# Binding a strand and helix on a DUF3168 protein

This site asks for two kinds of chemistry at once. An arginine-rich strand offers backbone hydrogen bonds and positive charge, while the neighboring helix presents a largely nonpolar surface. The target is a DUF3168 domain-containing protein from Sphingomonadaceae, possibly one domain of a longer chain.

Target sequence: MSAELAVRGAVLAALKGDAALMDRLNGLFEFAPARASPPYAVLGECLGSDWGAKDVEGRELRLTISLHDAGETPGRLAPAMARIDPAVRSVADAGEGWRVVTARLVRSRVARAGGREQSGWQAVMDYRLRAVREG

Starting minibinder, 73 residues: EEKEEALELLEELAELAEEFYAEYGEEYGLSFIKENEDNPTYEYEEKNGNSKGFPIMLAAIEIYEEAEKLKKQ

Backbone model:
């Protein structure tokens, strides 16, 4: 199994296993839902490139998590983001021989949901992870 | 009153956060866009290995939220 799939699956499991996070969400989705009850989160695709040394097989991974709420304030997003970050950082053994050695939140944004649909808030959390193959 | 005093303090904290963004935001990778008081945009980008901006962004959002709650009571 690729690092991308293994790490994404491990991140998904870590997020779903965080009761404090899941109590704040009506859903955590792997694909943008056509309709969902806010607040909800979407785990984006995991994209990777070669990273490592001649004798160390590694992948550099990019993973985006978004949160969506329909309220008048971002008040439900910040506490959820505070739970997401440690959950993502807790991933070490991703299974399938992959181990996450670093996880960094490289960018985040909280803003009013744009466009003609001016009722809600969106947060985005962009992660860079690096994983190595054990064994 | 106690509620009125708490709201005043929270609004002062929000203003200090905005001043922090203006003076030190670049160092912490923070930016704050406020075209009007109801629609702020909070951004964070890690710079020079400094990750402390993210919890600062979350704290600013929560301070703003608590001030808004008190105004509605």
């Amino acid at each position: 199994m690729s690092a991308e799939l293994a790490v994404r699956g491990a991140v998904l499991a870590a997020l779903k296993g965080d009761a404090a996070l899941m109590d704040r969400l009506n859903g955590l989705f792997e694909f943008a839902p056509a309709r969902a009850s806010p607040p909800y989160a979407v785990l984006g695709e995991c994209l990777g490139s070669d990273w490592g040394a001649k004798d160390v097989e590694g992948r550099e991974l990019r993973l985006t998590i978004s949160l969506h709420d329909a309220g008048e304030t971002p008040g439900r997003l910040a506490p959820a983001m505070a739970r997401i970050d440690p959950a993502v950082r807790s991933v070490a053994d991703a299974g399938e021989g992959w181990r996450v050695v670093t996880a960094r939140l490289v960018r985040s944004r909280v803003a009013r949901a744009g466009g003609r649909e001016q009722s809600g808030w969106q947060a985005v959390m962009d992660y860079r992870l690096r994983a190595v193959r054990e064994g | 009153e106690e509620k009125e005093e708490a709201l005043e303090l929270l609004e002062e904290l929000a203003e200090l956060a905005e001043e922090f963004y203006a003076e030190y935001g670049e160092e912490y990778g923070l930016s704050f866009i406020k075209e009007n008081e109801d629609n702020p945009t909070y951004e964070y980008e890690e710079k020079n290995g400094n990750s402390k901006g993210f919890p600062i962004m979350l704290a600013a959002i929560e301070i703003y939220e608590e001030a808004e709650k008190l105004k509605k009571q």

All structures and binding effects here are computed, and none is measured. The binder starts with its second strand paired to the target's strand and its second helix lying against the target's helix. Each trial modifies the working design, the best so far, and is compared with it. Substituted residues are always the binder's, and the partners they touch are the target's.

## The strand and the loop that follows it

Trial 1. Tyr44 to Phe, Glu46 to Ser, Phe54 to Leu and Leu58 to Tyr: good idea or bad idea for binding? Tyr44 lies against target Leu105 and Ser108, and Glu46 forms a salt bridge with Arg104. Phe54 nestles among Met81, Asp85, Leu105, Ser108 and Met125, while Leu58 covers Ala78, Met81 and Ala82.

Prediction: Bad idea; binding drops sharply, and no reliable complex emerges. Reshaping the nonpolar center while removing a charge pair may be too disruptive.

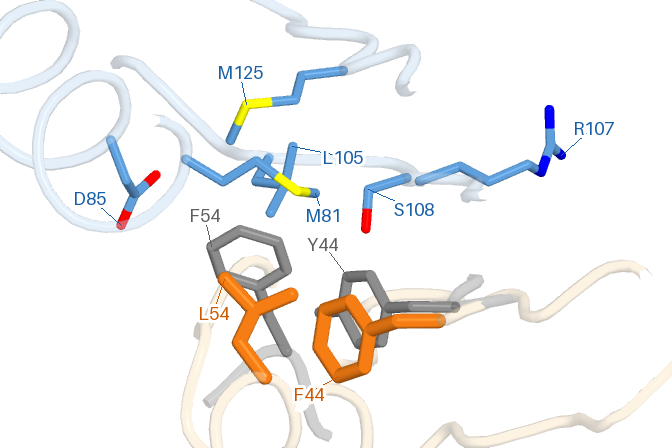
Phe54 to Leu and Tyr44 to Phe near target Met81, Leu105 and Ser108, with old side chains gray, new ones orange and target residues blue. In every panel, a dashed line is a polar contact in that particular model; a bond that most other predictions lack is treated as absent in the text.

Trial 2. If Tyr42 to Phe, Tyr44 to Phe, Glu46 to His and Glu65 to Ile were adopted, would they be worth keeping? The tyrosines pair through their backbones with target Val110 and Ser108, Glu46 meets Arg104, and Glu65 rests against Thr73 and Gly75.

Prediction: No, binding declines. The binder's placement becomes uncertain, so contacts cannot show which substitution is responsible.

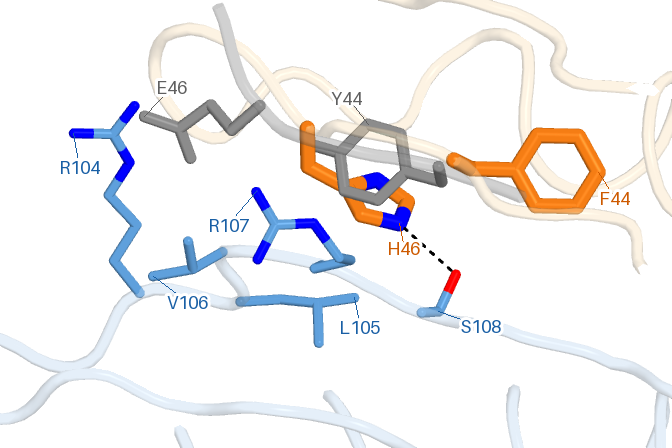
Glu46 to His and Tyr44 to Phe beside target Arg104 through Ser108.

Trial 3. Can a variant with Glu46 to Gly and Glu62 to Ile out-bind the working design? Besides its salt bridge, Glu46 has a backbone hydrogen bond to target Val106. Glu62 only grazes Ala78 and Pro79.

Prediction: No, it falls short. Gly46 keeps the backbone bond, Ile62 meets Ala78, and binder Glu43 gains a salt bridge to target Arg107. Losing the Arg104 bridge may outweigh those gains.

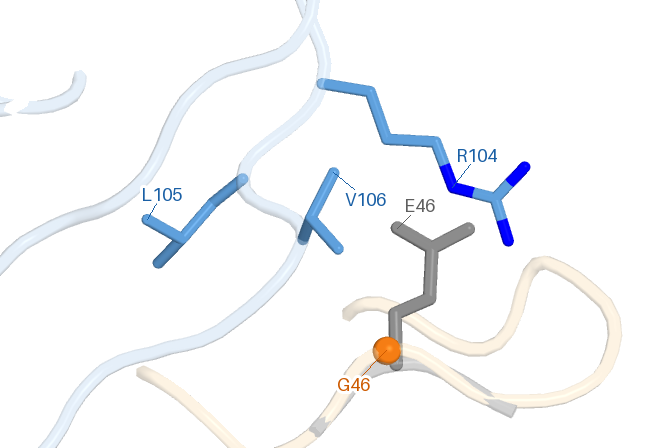
Glu46 to Gly beside target Arg104, Leu105 and Val106.

## The rim and the helix face

Trial 4. Is binding gained or reduced with Pro40 to Ser and Met57 to Ala? Pro40 sits against target Trp121, and Met57 brushes Met81, Ser108 and Val110.

Prediction: Reduced, with no trustworthy bound arrangement. Both substitutions remove nonpolar surface, which could loosen the interface or the binder's own fold.

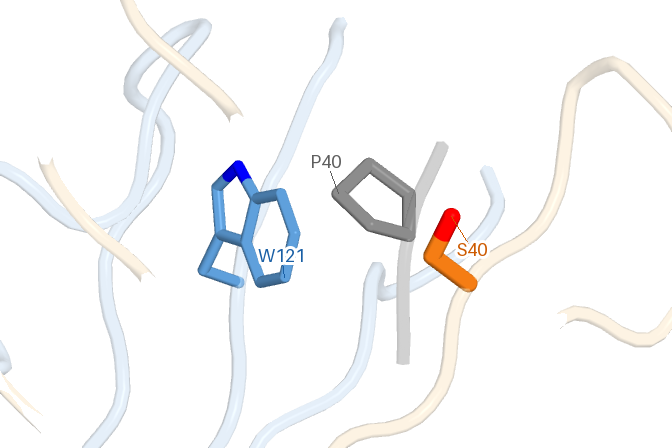
Pro40 to Ser beside target Trp121.

Trial 5. Tyr42 to Phe with Glu62 to Ala: good idea or bad idea? Tyr42 touches target Val110 and pairs with its backbone, while Glu62 skims Ala78 and Pro79.

Prediction: Neither, really. Binding holds steady. Phe42 keeps the backbone bond but loses the packing, and Ala62 has no lasting partner. The substitutions could each be mild, or could offset one another.

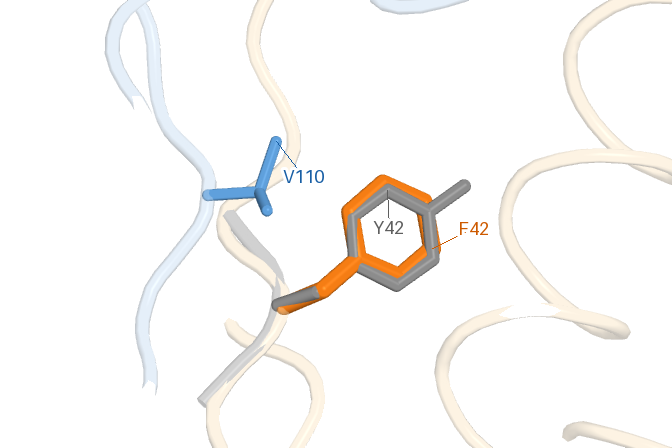
Tyr42 to Phe beside target Val110.

Trial 6. Would Lys69 to Glu be worth keeping for binding purposes? Lys69, on the second helix, makes no consistent contact with the target.

Prediction: Not especially; binding barely changes. Glu69 finds no partner either, which probably explains why reversing the charge matters so little.

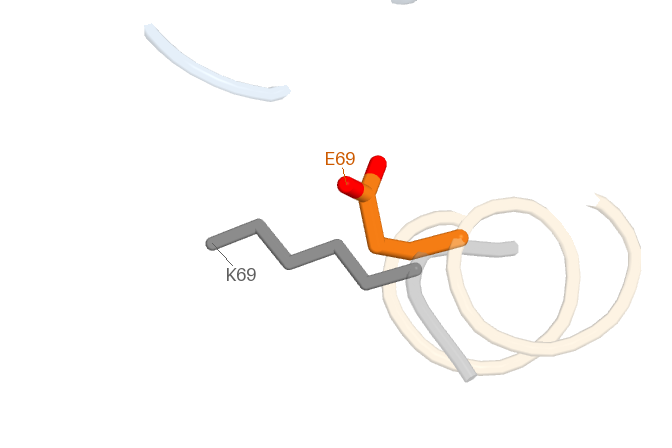
Lys69 to Glu, with no target residue near enough to draw.

Trial 7. Can Asn39 to His with Leu58 to Gln out-bind the working design? Asn39 hydrogen-bonds to target Arg112, and Leu58 covers Ala78, Met81 and Ala82.

Prediction: No, it falls far short and has no dependable placement. A polar amide suits that greasy patch poorly, though the histidine may share the blame.

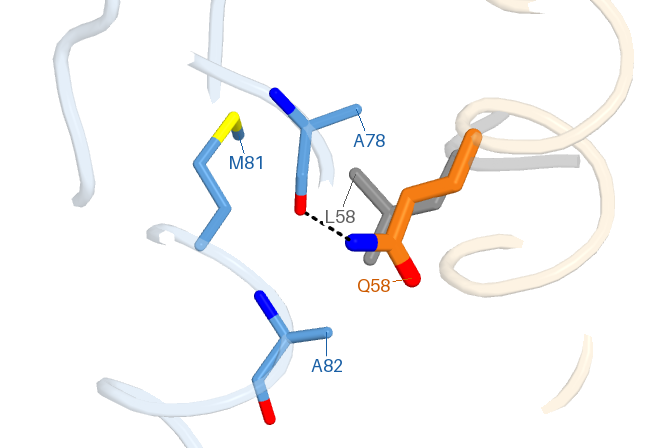
Leu58 to Gln facing target Ala78, Met81 and Ala82.

## Along the paired strands

Trial 8. Is binding gained or reduced with Glu46 to Ala alone? Glu46 holds target Arg104 by its side chain and Val106 by its backbone.

Prediction: Reduced. Ala46 keeps the backbone bond and packs against Val106, but the salt bridge disappears and binder Tyr44 loses its packing with target Ser108. This isolates position 46 and suggests that a small nonpolar contact cannot replace the charge pair.

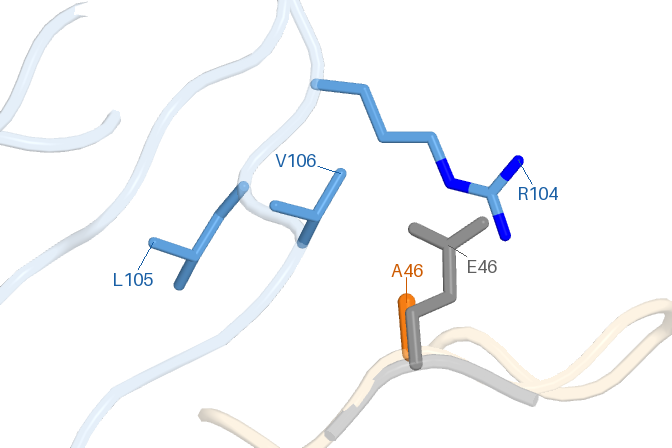
Glu46 to Ala beside target Arg104, Leu105 and Val106.

Trial 9. Asp38 to Ser with Pro40 to Ile: good idea or bad idea? Asp38, in the loop before the strand, hardly reaches target Trp121, while Pro40 leans on it.

Prediction: Good idea, affinity rises, and this becomes the working design. The backbone of Ser38 hydrogen-bonds to Arg112, while Ile40 lightly touches Val110, Ala111 and Trp121. Replacing a rigid proline with a strand-friendly residue may let this end settle, but neither substitution is tested alone.

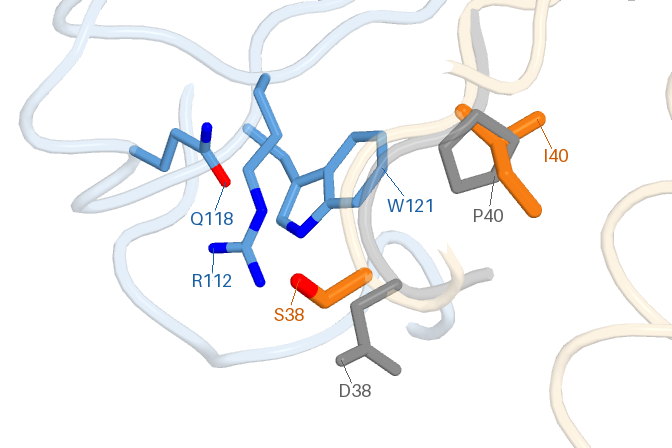
Pro40 to Ile and Asp38 to Ser near target Arg112, Gln118 and Trp121.

Trial 10. If Met57 to Phe were adopted, would it be worth keeping? Met57, on the helix, makes only glancing contact with target Met81, Ser108 and Val110.

Prediction: No, binding declines steeply. Phe57 does press against Met81 and Ser108, but binder Phe54 loses target Ser108, and binder Glu65 loses a hydrogen bond to target Thr73. The rigid ring probably crowds a space that flexible methionine fits, nudging the helix aside.

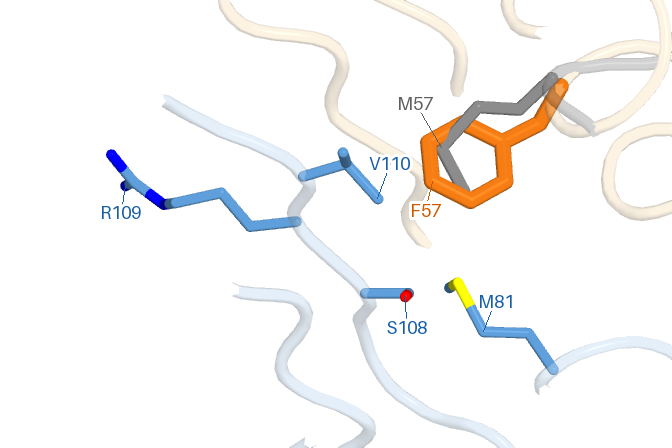
Met57 to Phe near target Met81, Ser108, Arg109 and Val110.

Trial 11. Can Tyr42 to Phe with Glu46 to Gln out-bind the working design? Tyr42 lies along target Val110, and Glu46 bridges to Arg104.

Prediction: No, it binds less well. Phe42 retains its contacts and Gln46 hydrogen-bonds to Arg104, while binder Tyr44 loses contact with target Arg107. A neutral amide may be a weaker partner for arginine, but the missing tyrosine hydroxyl could also matter.

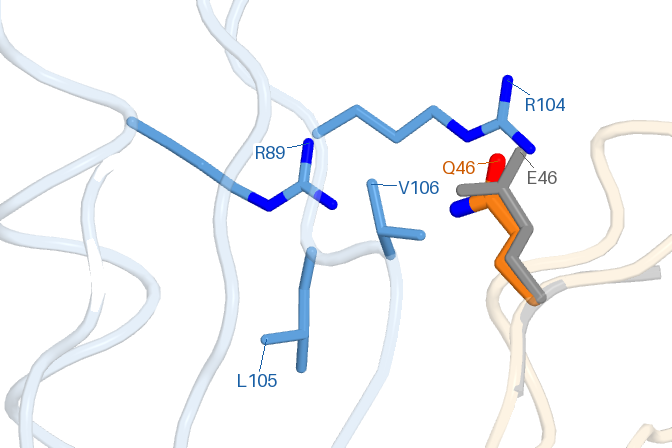
Glu46 to Gln near target Arg89, Arg104, Leu105 and Val106.

Trial 12. Is binding gained or reduced with Asn39 to Tyr, Glu46 to Ala, Phe54 to Leu and Glu62 to His? Asn39 now just skims target Arg112 and Gln118, as Glu62 does Ala78 and Pro79. Glu46 holds Arg104, and Phe54 fills the hollow around Met81, Leu105 and Met125.

Prediction: Greatly reduced, with no convincing complex. Ala46 is already unfavorable alone, and a smaller residue at 54 may compound the loss.

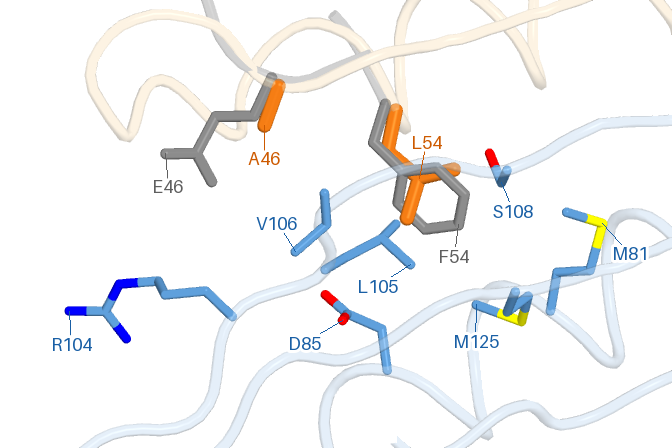
Phe54 to Leu and Glu46 to Ala near target Met81, Arg104, Leu105 and Met125.

Trial 13. Tyr42 to Phe by itself: good idea or bad idea? Tyr42 both packs against target Val110 and pairs with its backbone.

Prediction: Bad idea; binding drops. Phe42 keeps both interactions, and binder Tyr64 even gains contact with target Pro74, so the contacts do not explain the loss. The tie in trial 5 involved an earlier design and an accompanying substitution.

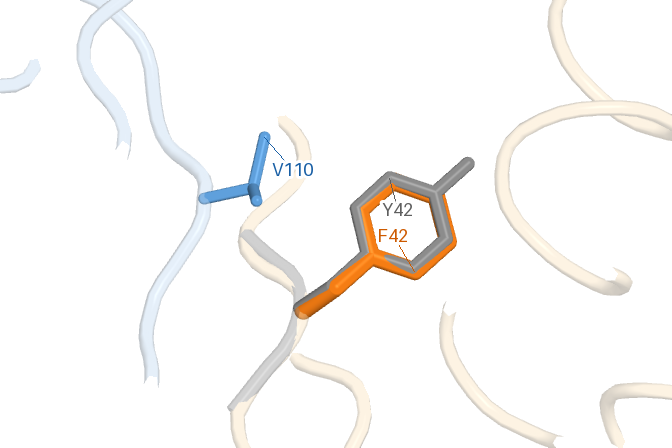
Tyr42 to Phe next to target Val110.

## The second helix and its surroundings

Trial 14. Would Glu65 to Ser be worth keeping? Glu65 hydrogen-bonds to target Thr73 and lies against Thr73 and Gly75, in the loop before the target's helix.

Prediction: Yes, binding improves, and Ser65 joins the working design. It still touches Thr73 and now hydrogen-bonds to the Gly75 backbone. Binder Glu62 gains packing with target Ala78, and binder Tyr64 with target Pro74 and Trp121. The short polar side chain apparently lets the helix sit closer.

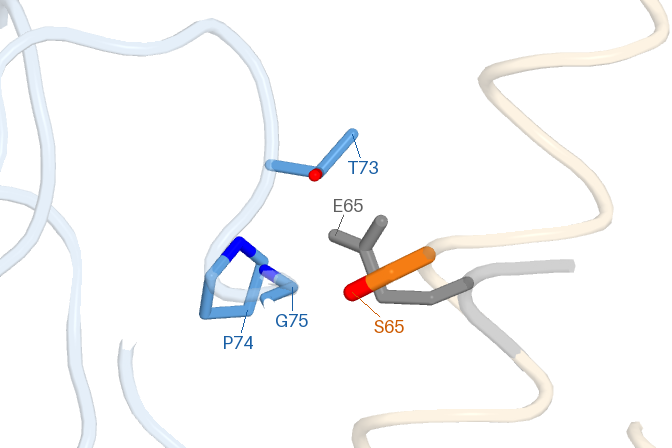
Glu65 to Ser beside target Thr73, Pro74 and Gly75.

Trial 15. Can Tyr42 to Ile, Glu46 to Asp, Phe54 to Leu and Glu68 to Asp together out-bind the working design? The original residues meet target Val110, Arg104, the hollow around Met81, and Thr73, respectively.

Prediction: No, the variant falls well short, and its position is unresolved. Every replacement is smaller, so even the aspartates, which keep their charge, may struggle to reach their partners.

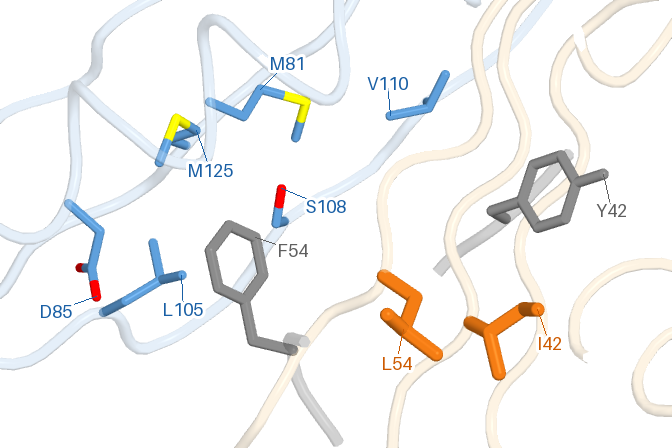
Phe54 to Leu and Tyr42 to Ile, overlaid on the earlier design's pose near target Met81, Leu105 and Val110.

Trial 16. Is binding gained or reduced with Tyr44 to His, Glu45 to Met, Phe54 to Lys and Leu58 to Asn? Tyr44 touches target Leu105 and Ser108, Glu45 touches Arg107, and Phe54 and Leu58 flank Met81.

Prediction: Heavily reduced, with no credible docking. Burying a charge and an amide against nonpolar surface is a likely cost, although no single substitution is isolated.

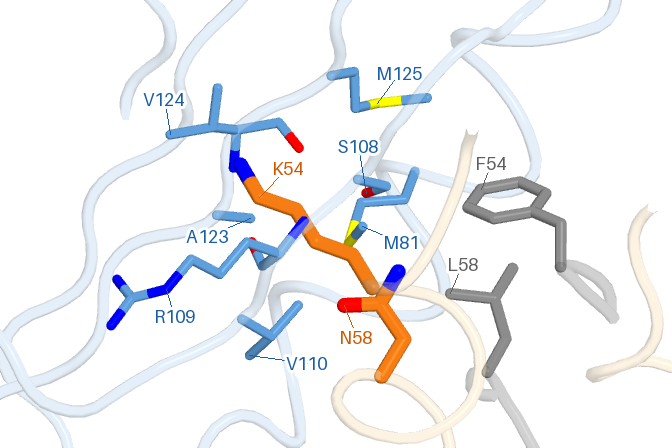
Phe54 to Lys and Leu58 to Asn, overlaid on the earlier design's pose near target Met81, Ser108 and Met125.

Trial 17. Lys69 to Glu, now with Ser65 in place: good idea or bad idea? Lys69 still lacks a regular target partner.

Prediction: Neither; binding stays about level. Glu69 now hydrogen-bonds to target Thr73, and binder Lys72 meets target Glu72, but binder Ser65 loses its packing with Thr73. These changes may cancel.

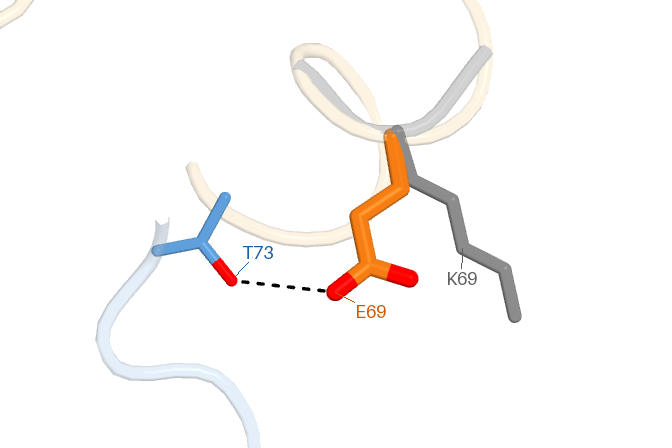
Lys69 to Glu beside target Thr73.

Trial 18. If Leu9 to Ile, Glu62 to Met, Lys69 to Glu and Lys72 to Leu were adopted, would they be worth keeping? Leu9 and Lys69 have no stable target contacts, Glu62 touches Ala78, and Lys72 grazes target Glu72.

Prediction: Yes, binding improves, and all four are carried forward. Met62 spreads across Gly75, Ala78 and Pro79, Glu69 hydrogen-bonds to Thr73, and Leu72 rests against target Glu72. Ile9 makes no steady target contact. Methionine plausibly suits this nonpolar patch better than glutamate, but the gain belongs to the group.

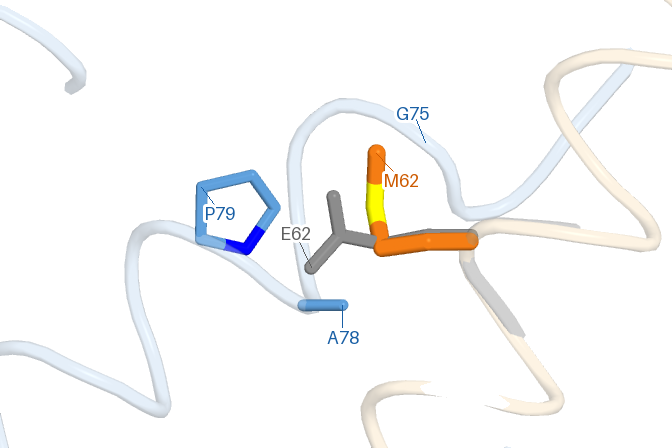
Glu62 to Met facing target Gly75, Ala78 and Pro79.

## The whole interface

The best design combines the substitutions from trials 9, 14 and 18. It has a confidently modelled interface and is predicted to bind far better than the start.

Final sequence: EEKEEALEILEELAELAEEFYAEYGEEYGLSFIKENESNITYEYEEKNGNSKGFPIMLAAIMIYSEAEELKLQ

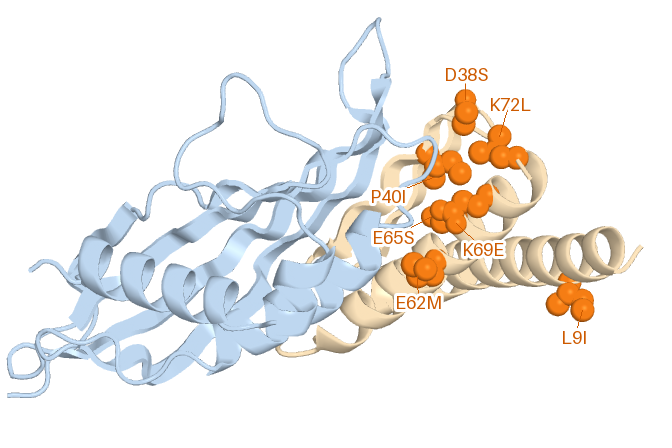
The final complex, with the target pale blue, the binder pale orange and side chains that differ from the start as orange spheres.

The predictions favor a binder strand paired with target Val106, Ser108 and Val110, with tyrosines at binder positions 42 and 44. Acidic side chains suit the target's arginines: Glu43 meets Arg109, and Glu46, whose importance is tested directly, meets Arg104. Ser38 and Ile40 are favored together at the strand's entrance.

On the binder's helix, the predictions favor nonpolar Phe54, Leu58, Ile61 and Met62 over the target surface running from Pro74 to Leu105 and Met125, although their individual contributions are not isolated. Position 65 favors a small hydrogen-bonding side chain facing target Gly75, with binder Tyr64 nearby against target Pro74 and Trp121.

They argue against a bulky ring at 57, removing the charge at 46 and, less firmly, dropping the hydroxyl at 42. Every variant that alters 54 or 58 is predicted to bind far worse, always alongside other substitutions, so that nonpolar center is best left intact.